User: The target is a 2Fe-2S ferredoxin-type domain-containing protein from a Planctomycetota bacterium: MSKITVISATETKVAEGNGSLLEVCYDHDLPIPFGCQSGKCGICTVKVVDGKLAETSRSEAAILEAFDCGEGVRLACQAHVAGDVVLEPING

The starting nanobody is: QVQLQESGGGLVQAGGSLRLSCAASGRTYSTAGMGWFRQAPGKEREFVATIVWIGGRTYYTDSVKGRFTISRDNAKNTVYLQMNSLKPDDTAVYYCAALNDLLVDYEDEGDYNYWGQGTQVTVSS

Computed backbone of the complex, before any changes:
Amino acid sequence: MSKITVISATETKVAEGNGSLLEVCYDHDLPIPFGCQSGKCGICTVKVVDGKLAETSRSEAAILEAFDCGEGVRLACQAHVAGDVVLEPING
Amino acid sequence: QVQLQESGGGLVQAGGSLRLSCAASGRTYSTAGMGWFRQAPGKEREFVATIVWIGGRTYYTDSVKGRFTISRDNAKNTVYLQMNSLKPDDTAVYYCAALNDLLVDYEDEGDYNYWGQGTQVTVSS
Repeated sequence: MSKITVISATETKVAEGNGSLLEVCYDHDLPIPFGCQSGKCGICTVKVVDGKLAETSRSEAAILEAFDCGEGVRLACQAHVAGDVVLEPING
Repeated sequence: QVQLQESGGGLVQAGGSLRLSCAASGRTYSTAGMGWFRQAPGKEREFVATIVWIGGRTYYTDSVKGRFTISRDNAKNTVYLQMNSLKPDDTAVYYCAALNDLLVDYEDEGDYNYWGQGTQVTVSS
């Protein structure tokens, strides 16, 4: 189990979880917005403020690079937990 | 099925400001971005600005950079176009548009899947 901290525009919320970040967020009502959940819309974009998530897949990395999202940016719906992490949603 | 409803148009003097709103309803979870196009009388519809959800990235046509700001209120599924320092050349019907998938050419109206009915902006000298 890892400690996941989400710092949104309106609150900071903490949960413990592992595996799919999408599932952890739904299970604990973490304040990250989701839409398509397939990496195609980008609403779930987060900045990794501290720690890291599991290694980015080739497909996720390609779309983030195509839009010049910058270092430390991930699609939460495609990410997996790989230790304690602090996240900041871009759209929420 | 996404429905778009524009509001905030009207008559304003040159140098003035207006804020356009575009409220999205329906299957809004399937959208990846929203933007604005405009059509002046006798001209083709042209790109103004788009915001995409990935990274919160914004894109503007050159003639509005520094004067217009596009933004989104995620809680209301609403996109805004704040228009400052308005010029008579900005007079047009402004259309809200939405796209389902991320695209690399946001100036191409043919790639937008949903359109509003338009709102008139008239800038008098």

Where do they meet?

Reply: With each chain numbered sequentially, the nanobody's CDR2 and CDR3 cover a target loop at Lys40 to Ile43 and a hydrophobic helical patch around Ile63 and Phe67. Hydrogen bonds also reach the target's Thr45, Asp68 and Asn91. All structures and binding effects here are computed rather than measured, and may be mistaken.

User: Does mutating the nanobody's Asp101 to Glu, Leu103 to Val and Asn113 to Ala leave binding intact?

Reply: Yes, and predicted binding improves greatly. These CDR3 positions make little contact before or after: 101 grazes the target's Lys40, 103 grazes its Phe67, and 113 has no steady partner. However, binder Leu102 gains a backbone-to-backbone hydrogen bond with Lys40, while binder Tyr106 leaves Phe67. The loop may settle differently, though no single mutation can be credited. This mutant becomes the parent sequence.

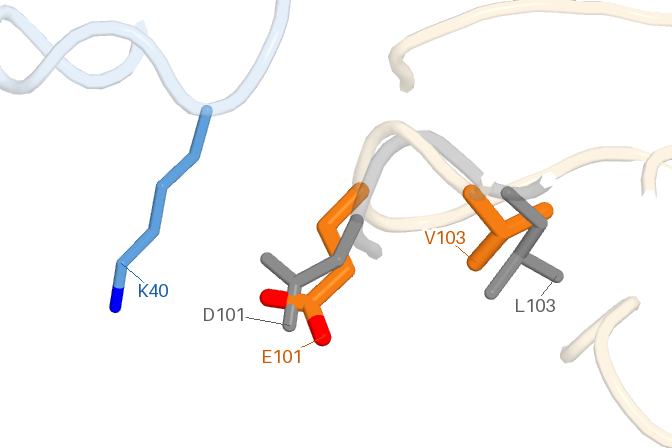
Asp101 to Glu and Leu103 to Val near target Lys40, with old side chains gray, new ones orange and the target blue. These views use one predicted model apiece and draw its polar contacts as dashes; a bond that most other predictions lack is treated as absent in the text.

User: Is complex formation favoured or disfavoured by Ala32 to Glu?

Reply: Strongly disfavoured, in the prediction. Ala32 in CDR1 rests against the target's Cys41, and the mutant has no reliable docking arrangement. A long, charged side chain probably cannot fit where a methyl group sits.

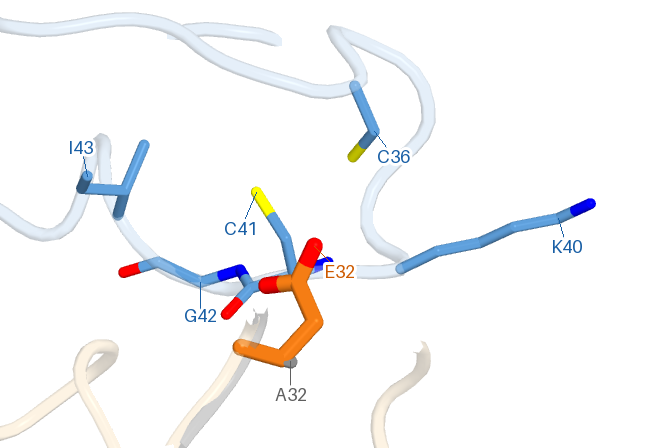
Ala32 to Glu, overlaid on the parent's pose, near target Cys36 and Lys40 to Ile43.

User: Is the effect of Val104 to Pro on affinity positive, negative or null?

Reply: Positive, as modelled. Val104 in CDR3 only brushes the target's Ala66 and Phe67, and proline makes no lasting contact, but binder Leu102 gains packing against target Ile63. Proline restricts the backbone, which may hold the loop in a useful shape. The parent sequence takes this mutation.

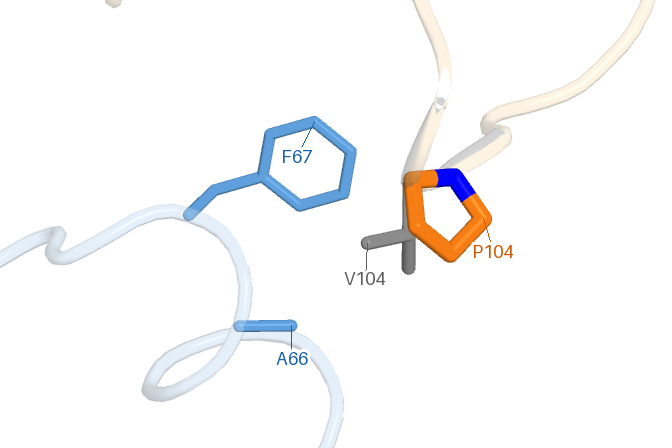
Val104 to Pro beside target Ala66 and Phe67.

User: Does Asp108 to Asn leave binding intact?

Reply: Yes, predicted binding is essentially untouched. Neither residue engages the target from this CDR3 position, so the charge seems unimportant. The parent sequence keeps Asp108.

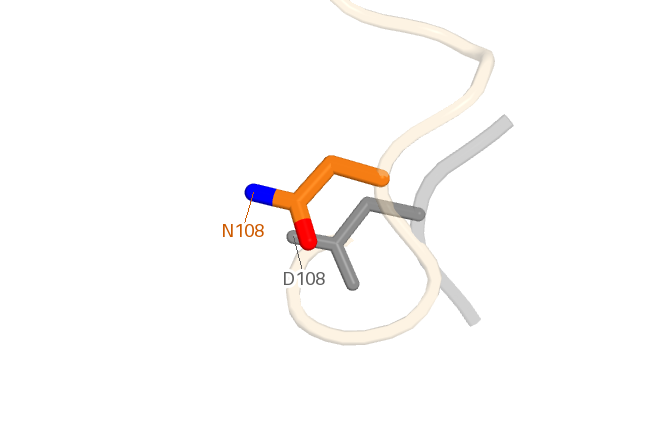
Asp108 to Asn, with no target residue close enough to draw.

User: Is association favoured or disfavoured by Ile54 to Leu?

Reply: The prediction strongly disfavours it. Ile54 in CDR2 nestles among the target's Gly42, Ile63, Leu64, Phe67, Cys69 and Leu75, whereas the mutant cannot be placed with confidence. Leucine matches isoleucine in size and is also hydrophobic, so this pocket apparently selects for shape.

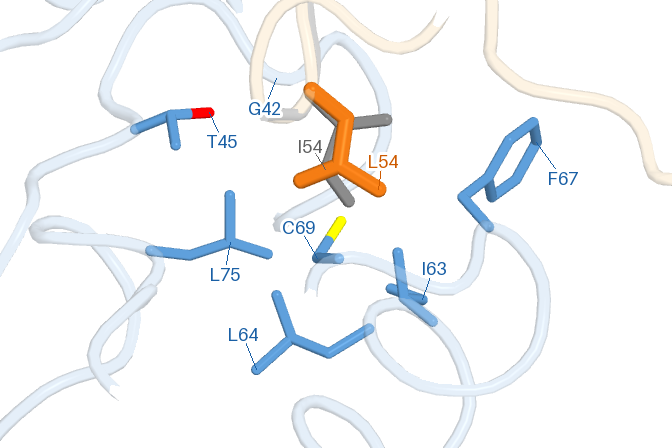
Ile54 to Leu among target Gly42, Ile63, Leu64, Phe67, Cys69 and Leu75.

User: What effect do Tyr29 to Gln, Ile54 to Val and Gly55 to Tyr have on affinity?

Reply: A large negative one is predicted, with no dependable pose. In the parent sequence, Tyr29 skims the target's Gly35 and Cys36, Ile54 fills the pocket, and the Gly55 backbone hydrogen-bonds to target Thr45. Valine could leave a gap and tyrosine could crowd Thr45, but their effects cannot be separated.

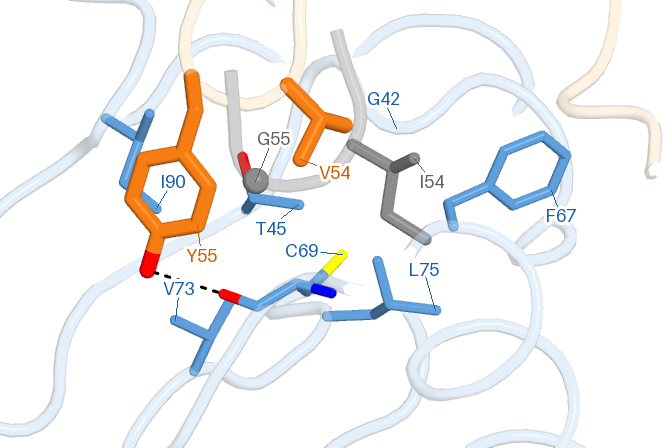
Ile54 to Val and Gly55 to Tyr near target Gly42, Thr45, Phe67 and Leu75.

User: Does binding survive Tyr106 to Leu?

Reply: Yes, and it is predicted to improve. Tyr106 in CDR3 has no stable contact in the parent sequence, while leucine lies against the target's Phe67. The smaller nonpolar side chain may fit more easily beside that ring. Leu106 is carried forward.

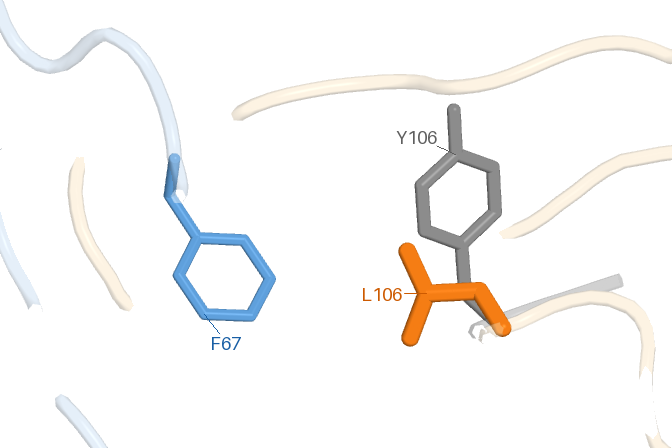
Tyr106 to Leu beside target Phe67.

User: Does Glu107 to Arg favour or disfavour the complex?

Reply: Neither; computed formation is about the same. This CDR3 position has no steady target partner with either charge, and Glu107 stays.

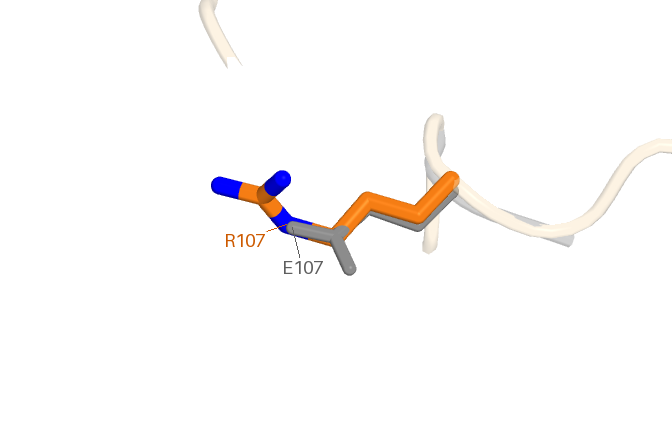
Glu107 to Arg, with no target residue within drawing range.

User: Are Ile54 to His, Gly55 to Thr and Tyr59 to Arg together positive, negative or null for affinity?

Reply: Strongly negative in the prediction, which finds no convincing complex. These CDR2 mutations alter the pocket residue, the residue bonded to target Thr45, and a ring that leans on target Phe67. Polar or charged groups probably suit this hydrophobic surface poorly, although any of the three could be responsible.

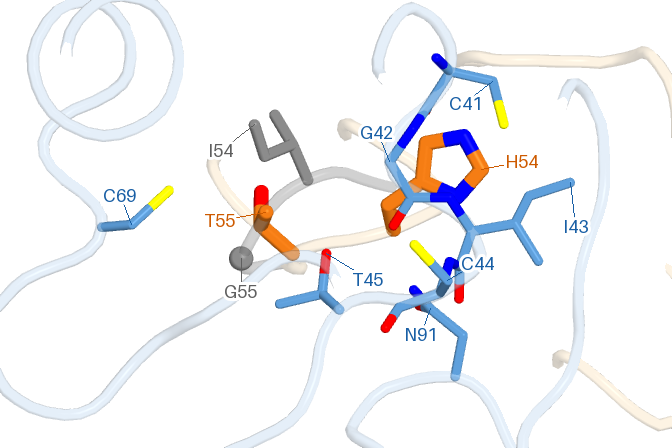
Ile54 to His and Gly55 to Thr, overlaid on the parent's pose, near target Gly42, Thr45 and Cys69.

User: Do Val52 to Ile, Ile54 to Ser and Leu102 to Gly leave binding intact?

Reply: No, predicted binding is severely impaired, and the pose is uncertain. In the parent sequence, Val52 touches target Phe67, Ile54 occupies the pocket, and Leu102 spans the target's Lys40, Cys41, Ile63 and Phe67. Serine and glycine remove much nonpolar surface, a plausible cause that this combination cannot isolate.

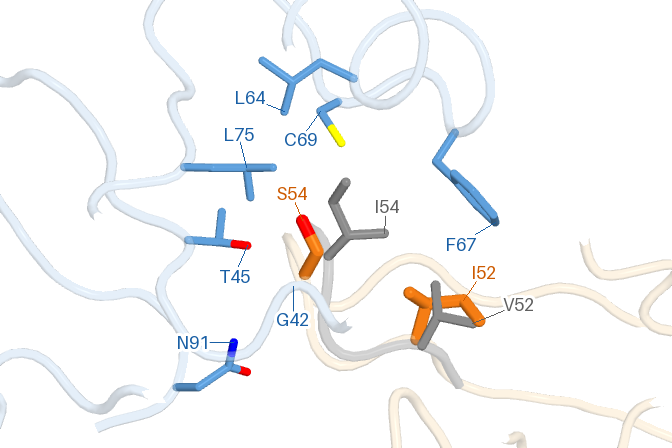
Val52 to Ile and Ile54 to Ser, overlaid on the parent's pose, near target Gly42, Leu64, Phe67 and Leu75.

User: With Leu106 now present, is complex formation favoured or disfavoured by Asp108 to Asn?

Reply: Neither, according to the prediction. Both side chains again lack a steady target contact, and the mutation is not kept.

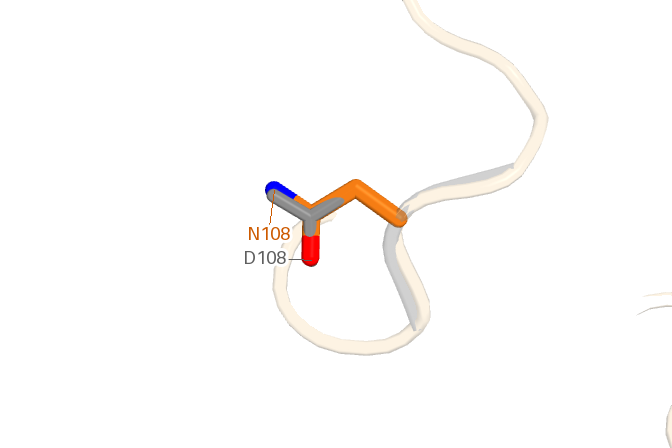
Asp108 to Asn, with no target residue near enough to show.

User: What is the effect of Asp111 to Asn on affinity?

Reply: Essentially null, as computed. This CDR3 residue makes no persistent contact as either acid or amide, so the parent sequence stands.

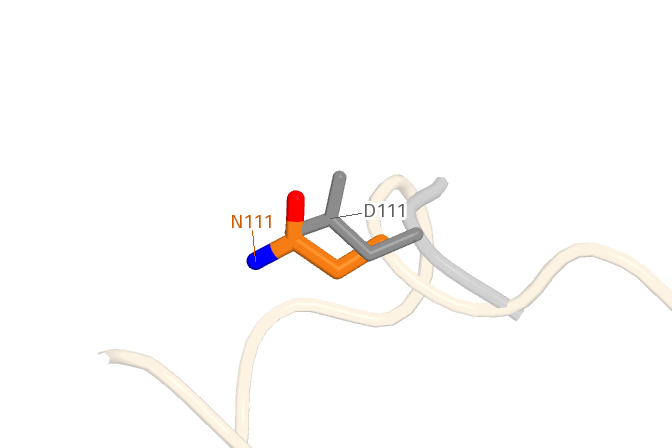
Asp111 to Asn, with no target residue close enough to appear.

User: Does Leu102 to Thr leave binding intact?

Reply: No, it is expected to weaken greatly. Threonine keeps the backbone hydrogen bond to target Lys40, adds another to that residue's backbone, and still meets the target's Ile63 and Phe67. But packing against Lys40 and Cys41 disappears, and binder Ile54 loses touch with target Cys69. The added bond apparently cannot replace leucine's nonpolar reach.

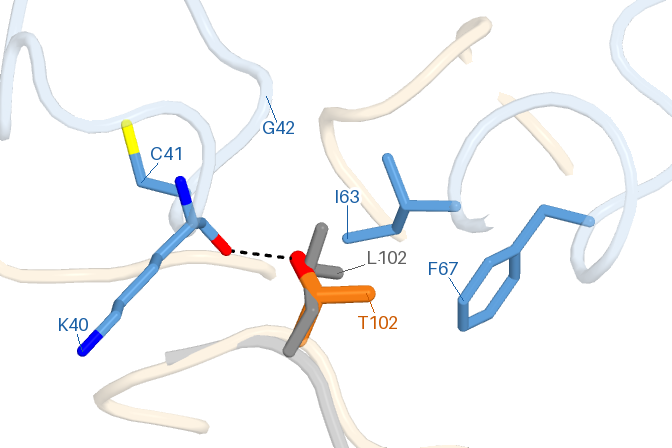
Leu102 to Thr among target Lys40, Cys41, Ile63 and Phe67.

User: Do Thr31 to Gln, Tyr59 to Phe and Glu101 to Asp favour or disfavour the complex?

Reply: They strongly disfavour it, as modelled. Position 31 still brushes the target's Cys41 and Ile43, 59 still meets its Phe67, and 101 still grazes its Lys40. Binder Arg57 stops packing against target Asp68, but the contacts hardly explain so large a drop.

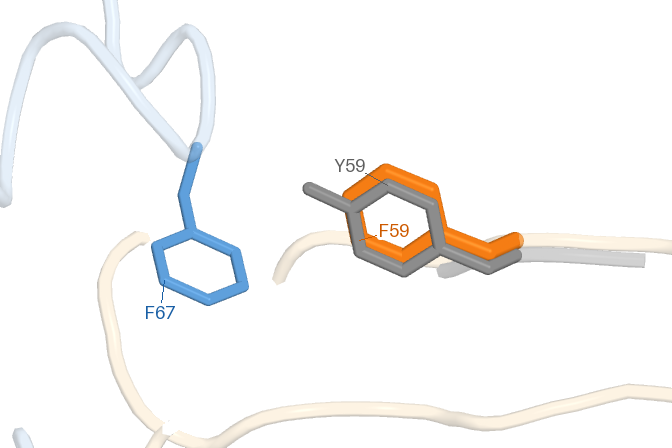
Tyr59 to Phe beside target Phe67.

User: How do Tyr29 to Phe, Trp53 to Leu and Glu101 to Phe affect affinity?

Reply: The predicted effect is sharply negative, with no trustworthy pose. Tyr29 and Glu101 touch the target only lightly, whereas Trp53 in CDR2 covers its Gly42 and Ile43 and bonds through the backbone to its Asn91. Losing that broad ring is a likely cause, though it is not tested alone.

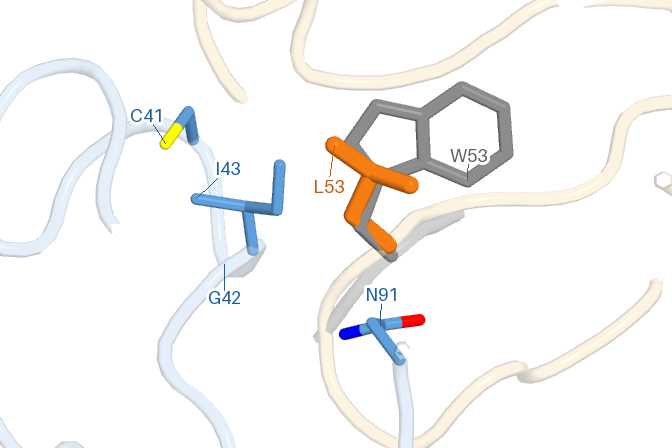
Trp53 to Leu near target Cys41, Gly42, Ile43 and Asn91.

User: Is binding preserved with Thr31 to Asn, Gly56 to Leu and Leu102 to Trp?

Reply: No, predicted binding is much poorer. Position 31 stays peripheral, and Leu56 gains packing against the target's Ile90 and Asn91. However, Trp102 lacks leucine's backbone bond to target Lys40 and its contact with Cys41, while binder Arg57 loses packing against target Phe67. The added bulk may displace the loops, but each mutation's share is unknown.

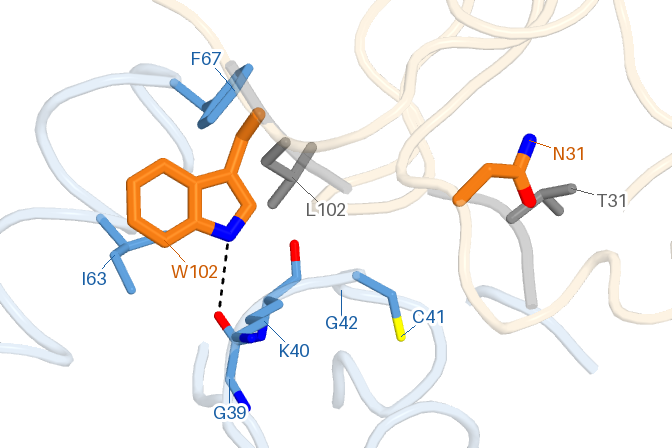
Leu102 to Trp and Thr31 to Asn near target Lys40, Cys41, Ile63 and Phe67.

User: Which design is best overall?

Reply: The parent sequence carrying Asp101 to Glu, Leu103 to Val, Val104 to Pro, Tyr106 to Leu and Asn113 to Ala, all in CDR3. It has a confidently modelled interface and is predicted to bind far better than the start: QVQLQESGGGLVQAGGSLRLSCAASGRTYSTAGMGWFRQAPGKEREFVATIVWIGGRTYYTDSVKGRFTISRDNAKNTVYLQMNSLKPDDTAVYYCAALNELVPDLEDEGDYAYWGQGTQVTVSS

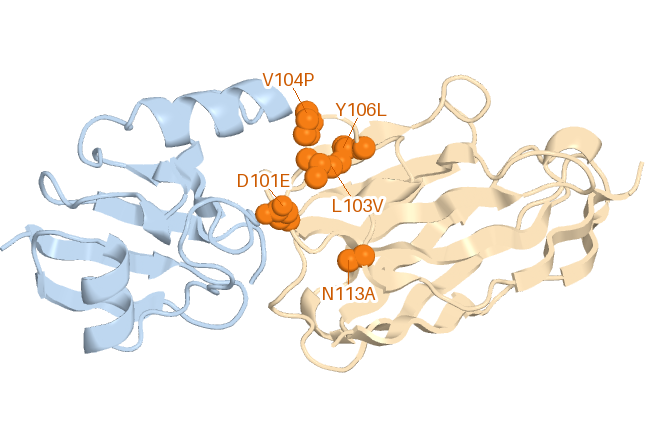
The whole final complex, with the target pale blue, the binder pale orange and side chains that differ from the start as orange spheres.

User: What does this target want from a binder?

Reply: The predictions favour closely fitted hydrophobic side chains: isoleucine at binder position 54 for the pocket, leucine at 102 bridging the target's loop and helix, and a small residue at 32 against its Cys41. The best design also surrounds target Phe67 with Val52, Arg57, Tyr59 and Leu106, lays Trp53 over the target loop, and forms hydrogen bonds through Trp53, Gly55, Arg57, Leu102 and framework Asn74.

They also favour refining CDR3 around these contacts, as with Pro104 and Leu106, while charge changes at 107, 108 and 111 make little difference. They argue against a long, charged residue at 32, a short polar one at 102, and even a conservative replacement of Ile54.